The target was a Cna B-type domain-containing protein from Bacillus, with this sequence: TVDGTTITNTYKNTDKTEVSGKKVWDDNNAIDRPLSIKVDLLQNGKVIDTKEVSVATNWKYTFEKLRVYDANGVAYKYEVKEQPVAGYKSEVNGYDITNTKIKDDPKDPST

The starting design was a minibinder of 67 residues: SLEKKIMKLIRQLMKLIKILMKFMKALKAKKEPDEELEETIANIAQWIIRIQKAIIKLIKELQAQNQ

The site lay in the target's loops, where nonpolar I31, L35, V55 and A56 sat among polar N29, D32, R33 and N58. The binder faced them with L9, Q12, K15, L16 and F23 on its first helix, and T40, N43, I44, W47, I51 and A54 on its second. All structures and binding outcomes here were computed rather than measured. Each candidate was made from, and compared with, the best design so far, called the parent sequence.

The first candidate changed L to W at position 16 and R to H at position 50. Binder L16 had rested against target L35 and V55, while R50 grazed target N29 and I31. The predicted result was a large loss of binding. No reliable bound arrangement emerged. Tryptophan may have been too bulky for the leucine's place, although the histidine could also have contributed.

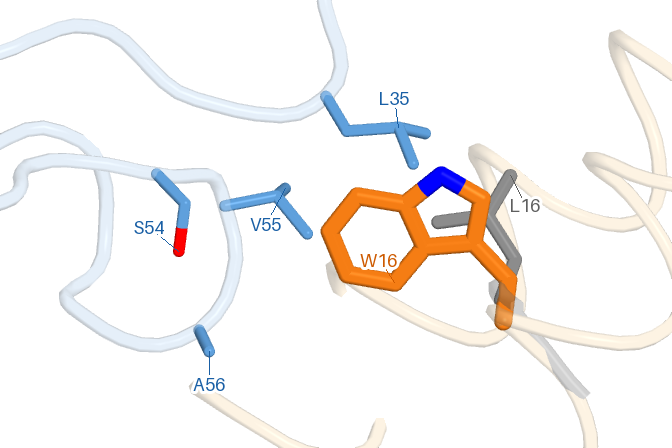
L to W at position 16 is shown near target L35, S54, V55 and A56, with the old side chain gray, the new one orange and target residues blue. Throughout, dashed lines are the polar contacts of just the one model drawn; the text follows the consensus of the predictions, so the two can differ.

Next came K to R at position 15 and I to L at position 19. The lysine had lain against target L35, and the isoleucine had brushed target V55 and A56. For this binder, the pair was predicted to be roughly neutral. R15 kept the lysine's contact and L19 settled against target A56, but binder L16 lost target V55, so gain and loss may have cancelled.

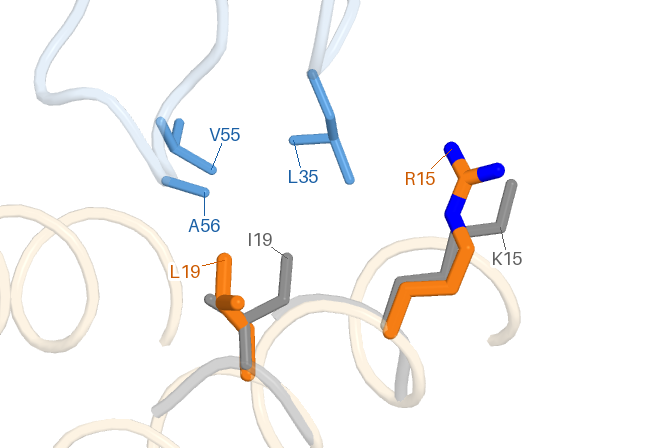
I to L at position 19 and K to R at position 15 appear with target L35, V55 and A56.

Another candidate combined L to R at position 9 with R to K at position 50. The leucine had packed against target I31, and the arginine had skimmed target N29 and I31. This binder was modelled as much looser than the parent sequence and could not be placed confidently. A charge replacing a hydrophobic contact was a plausible cause, though neither mutation was tested alone.

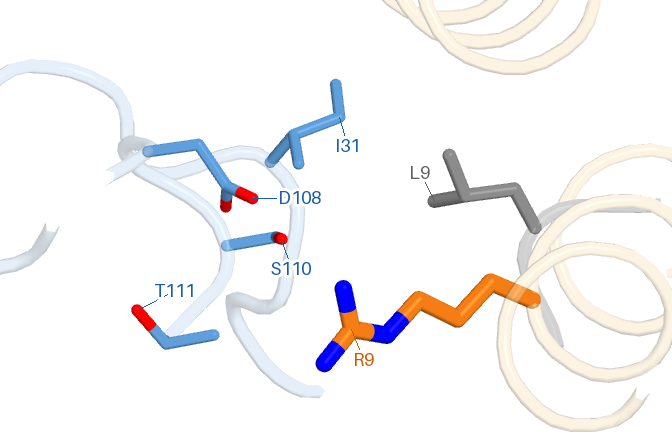
L to R at position 9 is laid onto the earlier design's pose, beside target I31, D108, S110 and T111.

On the second helix, Q to D at position 46 and K to N at position 53 replaced residues with no lasting target contact. Following these mutations, predicted binding was enhanced, and both were carried forward. Neither new residue engaged the target steadily, so the contacts did not explain the gain.

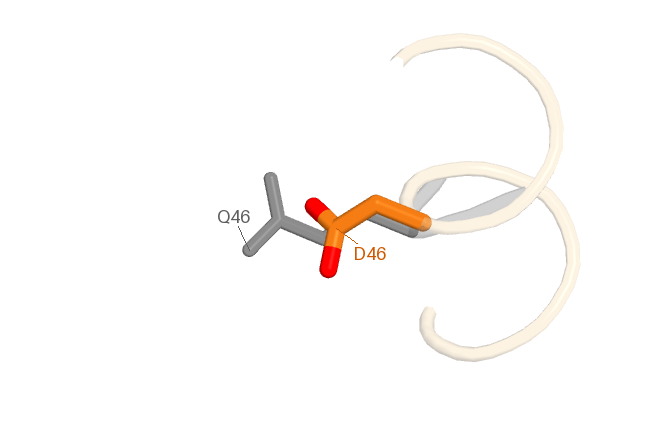
Q to D at position 46 is shown, with no target residue near enough to draw.

F to L at position 23 and W to F at position 47 altered two aromatic residues. The phenylalanine had met target A56, and the tryptophan target N29 and R33. The pair left the design a stronger binder in the prediction and joined the parent sequence. L23 still met target A56, while F47 lay against target I31. Binder Q12 hydrogen-bonded to the backbone of target I31 and R33, binder T40 gained target A56, and binder A54 eased off target I31. The smaller side chains may have let the helices sit better against the loops.

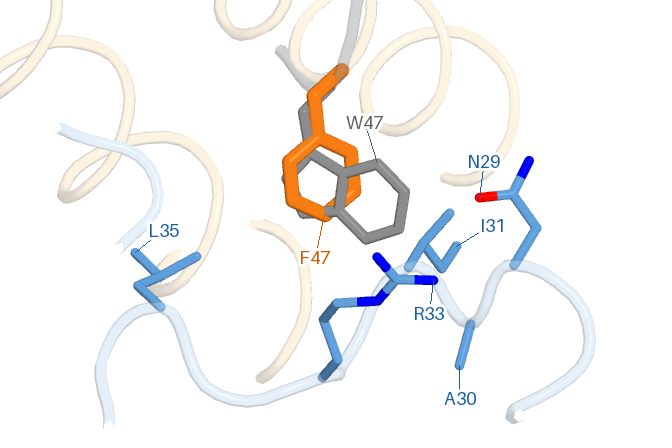
W to F at position 47 appears with target N29, A30, I31, R33 and L35.

The next mutations were K to R at position 22, on the first helix, and K to G at position 31, in the binder's loop. Neither lysine had a steady target partner. The computed outcome for target engagement was essentially no change. R22 only grazed target A56 and G31 found no partner, probably too little to matter.

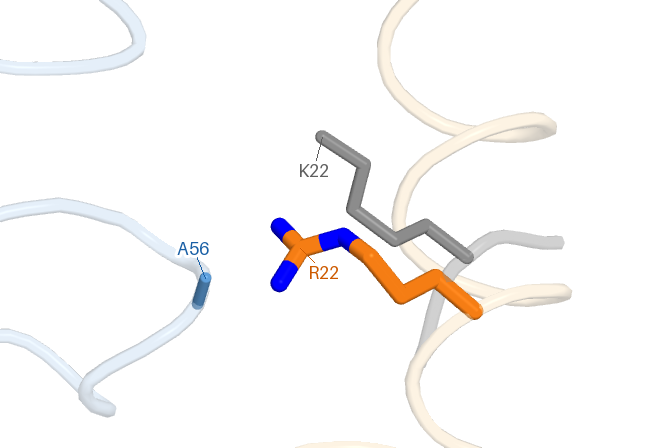
K to R at position 22 is shown beside target A56.

K to R at position 5 was then paired with A to G at position 54. The lysine, on the first helix, had made no stable contact, and the alanine had lightly touched target I31. The expected result was an improvement in binding, and both mutations were kept. Contacts at those positions stayed much the same, but binder L9 gained target D32, and binder R50 approached the similarly charged target R33. A small shift in seating may have outweighed that repulsion.

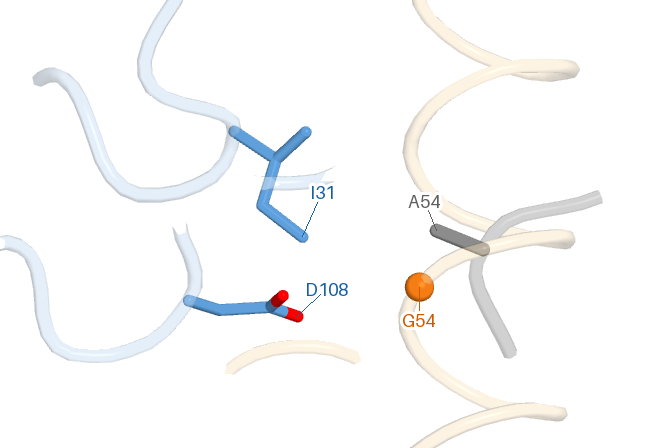
A to G at position 54 appears with target I31 and D108.

A broader candidate carried K to G at position 15, E to G at position 36, E to L at position 39 and F to H at position 47. K15 had lain against target L35. On the second helix, E36 had formed a salt bridge with target K60, E39 had brushed target N58, and F47 had packed against target I31, R33 and V55. For this binder, the set was predicted to hinder binding severely. The salt bridge vanished, G15, L39 and H47 made only glancing contacts, and binder Q12 shifted a hydrogen bond from the backbone of target I31 to that of D32. Lost hydrophobic packing and helix-loosening glycines were both plausible causes.

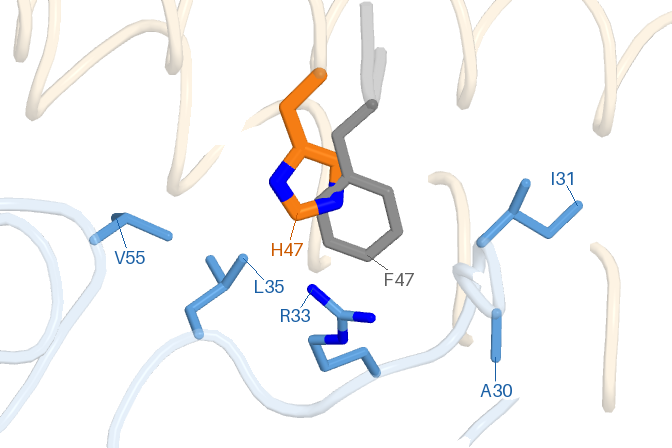
F to H at position 47 is shown with target A30, I31, R33, L35 and V55.

L to S at position 20 came with E to D at position 36. The leucine, on the first helix, had no regular target partner, while the glutamate had paired with target K60. The candidate was modelled as about on par with the parent sequence. Neither new residue held a contact, suggesting that the salt bridge was dispensable.

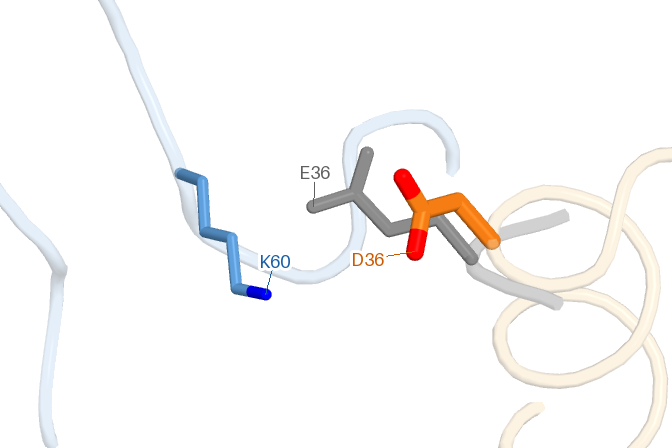
E to D at position 36 appears beside target K60.

E to P at position 35 and K to A at position 60 changed residues of the binder's second helix that lacked steady target contacts. Following these mutations, predicted binding was essentially unaltered. Both positions stayed out of the interface, and proline was perhaps tolerated because it lay near the start of the helix.

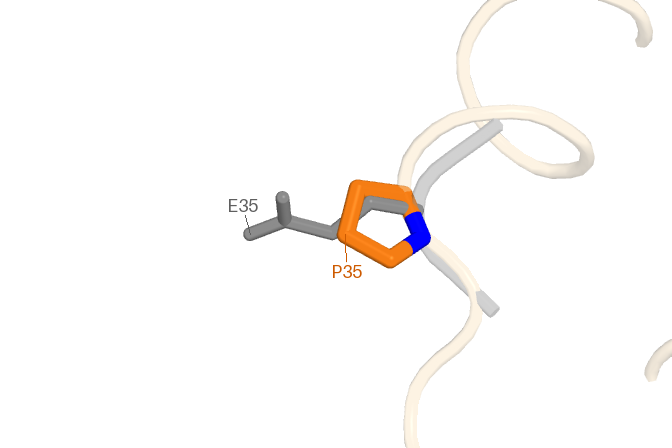
E to P at position 35 is shown, with no target residue within drawing range.

The following candidate changed I to P at position 44 and F to L at position 47. The isoleucine had rested on target V55, and the phenylalanine on target I31, R33 and V55. This left the design a far weaker binder in the prediction. P44 merely skimmed target V55, as L47 did target I31 and L35. Proline probably distorted the helix here, and leucine may have covered less surface than the ring.

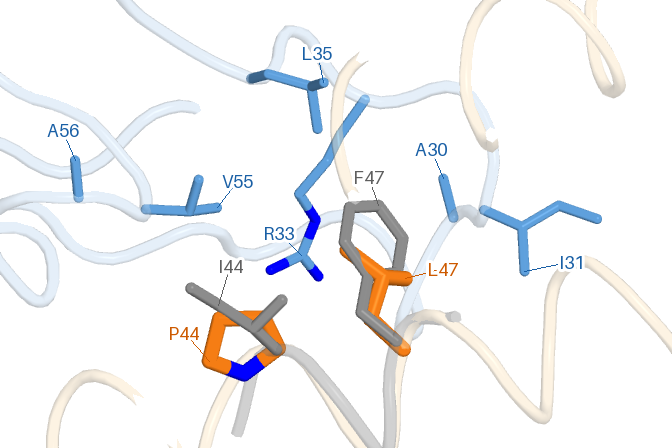
F to L at position 47 and I to P at position 44 appear with target A30, I31, R33, L35, V55 and A56.

I to V at position 19 was tried with R to Q at position 50. I19 had contacted target A56. R50 had leaned on target N29 and hydrogen-bonded to its backbone, close to the positive target R33. The computed outcome for engagement was no appreciable change. V19 retained its contact, whereas Q50 only brushed target I31. Relief from repulsion may have offset the lost hydrogen bond.

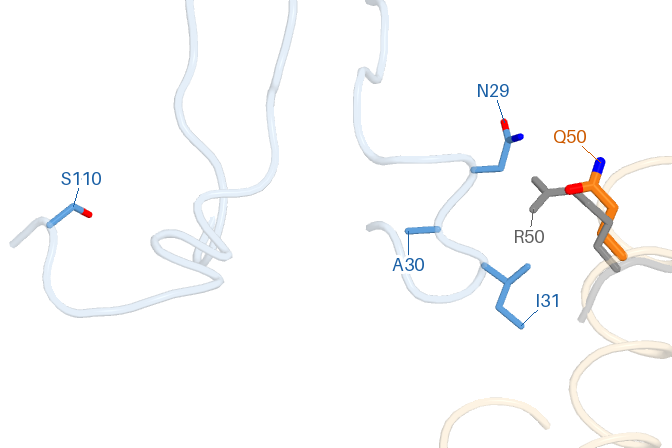
R to Q at position 50 is shown with target N29, A30, I31 and S110.

Then came L to K at position 16 and I to F at position 51. The leucine had sat against target L35 and V55, and the isoleucine against target I31. Were the binder to adopt both, the predicted result would be a large loss of binding. No dependable complex was obtained. A charge on a nonpolar patch, crowding by the ring, or both could have been responsible.

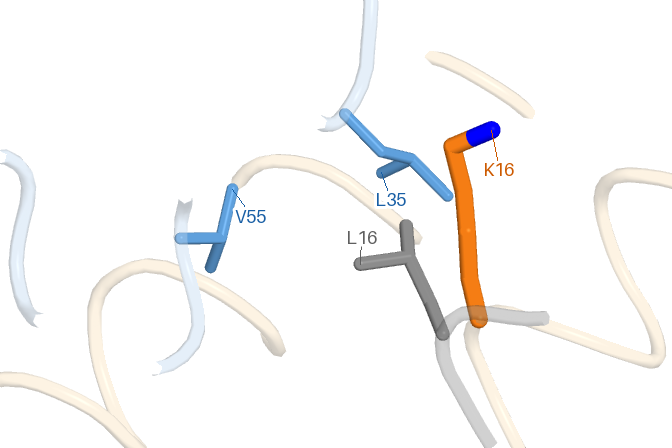
L to K at position 16 appears with target L35 and V55.

Another candidate combined Q to S at position 12, K to R at position 22, E to D at position 36 and I to V at position 51. Q12 had hydrogen-bonded to the backbone of target I31 and R33 and lain against target L35. K22 had no steady partner, E36 had paired with target K60, and I51 had met target I31. For this binder, the set was predicted to help binding, and it entered the parent sequence. V51 kept its contact, S12 and R22 grazed target L35 and A56 respectively, and D36 made no salt bridge. Binder R50 also lost its hydrogen bond to target N29. These changes, mostly losses, did not explain the improvement.

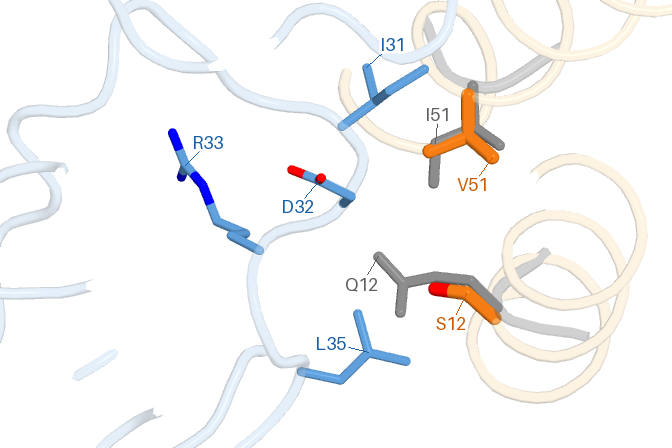
Q to S at position 12 and I to V at position 51 are shown with target I31, D32, R33 and L35.

The next set was L to R at position 9, I to M at position 19, R to K at position 22 and I to V at position 44. L9 had packed against target I31 and D32, I19 against target A56, and I44 against target V55, while R22 skimmed target A56. The candidate was modelled as far looser than the parent sequence, with no trustworthy placement. Arginine at position 9 was again a suspect, though again it was not isolated.

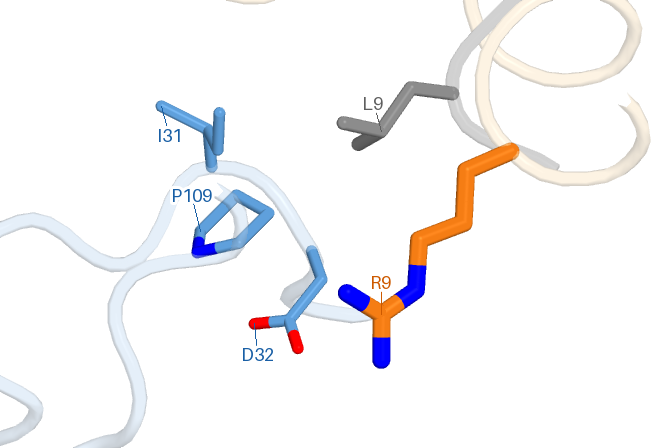
L to R at position 9 is laid onto the earlier design's pose, beside target I31, D32 and P109.

K to R at position 8 and K to A at position 28 replaced lysines on the first helix that had no lasting target contact. Following these mutations, expected binding was about the same. Neither new residue engaged the target. Binder R5 gained a salt bridge with target D32, apparently of little benefit.

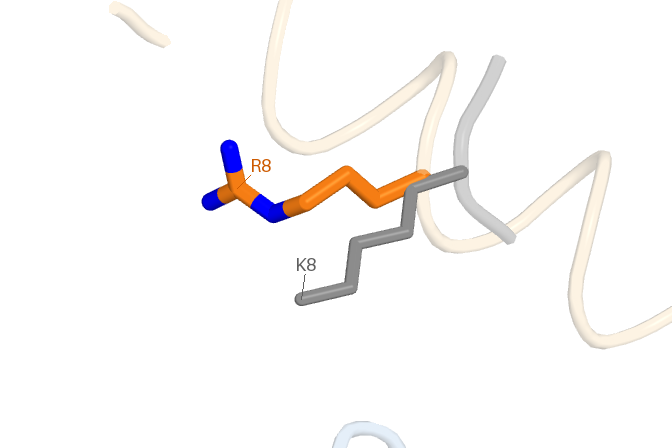
K to R at position 8 is shown, with no target residue close enough to include.

The best design was the parent sequence formed when S12, R22, D36 and V51 joined the earlier D46, N53, L23, F47, R5 and G54. It had a confidently modelled interface and was predicted to bind far better than the start.

Its sequence was: SLEKRIMKLIRSLMKLIKILMRLMKALKAKKEPDEDLEETIANIADFIIRVQNGIIKLIKELQAQNQ

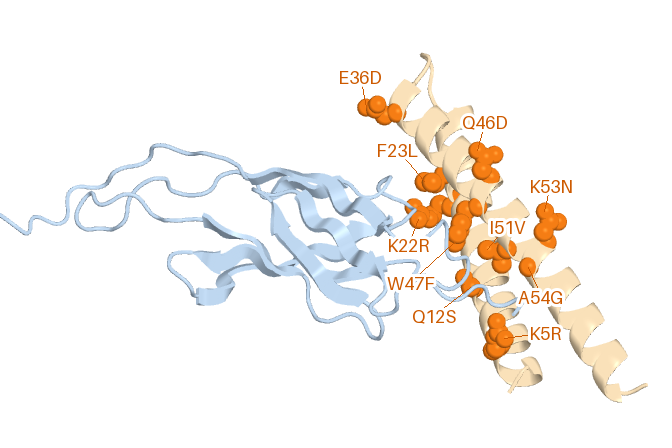
The whole final complex is shown with the target pale blue, the binder pale orange and side chains that differ from the start as orange spheres.

The predictions favored a binder that covered the target's nonpolar loop residues with moderately sized hydrophobic side chains. Binder L9, F47 and V51 gathered around target I31, with the phenyl ring also against target R33. Binder L16 and I44 covered target V55, L16 and the long side chain of K15 met target L35, and I19 met target A56, a role that leucine or valine could also fill. Small polar residues suited target N58, with binder T40 packing against it and N43 supplying a hydrogen bond. The salt bridge from binder position 36 and the hydrogen bonds from positions 12 and 50 appeared dispensable.

The predictions disfavored candidates with a positive charge at position 9 or 16, a bulky aromatic at 16 or 51, proline at 44, or histidine or leucine in place of F47. Each of these came with other mutations, so they were likely liabilities rather than isolated causes.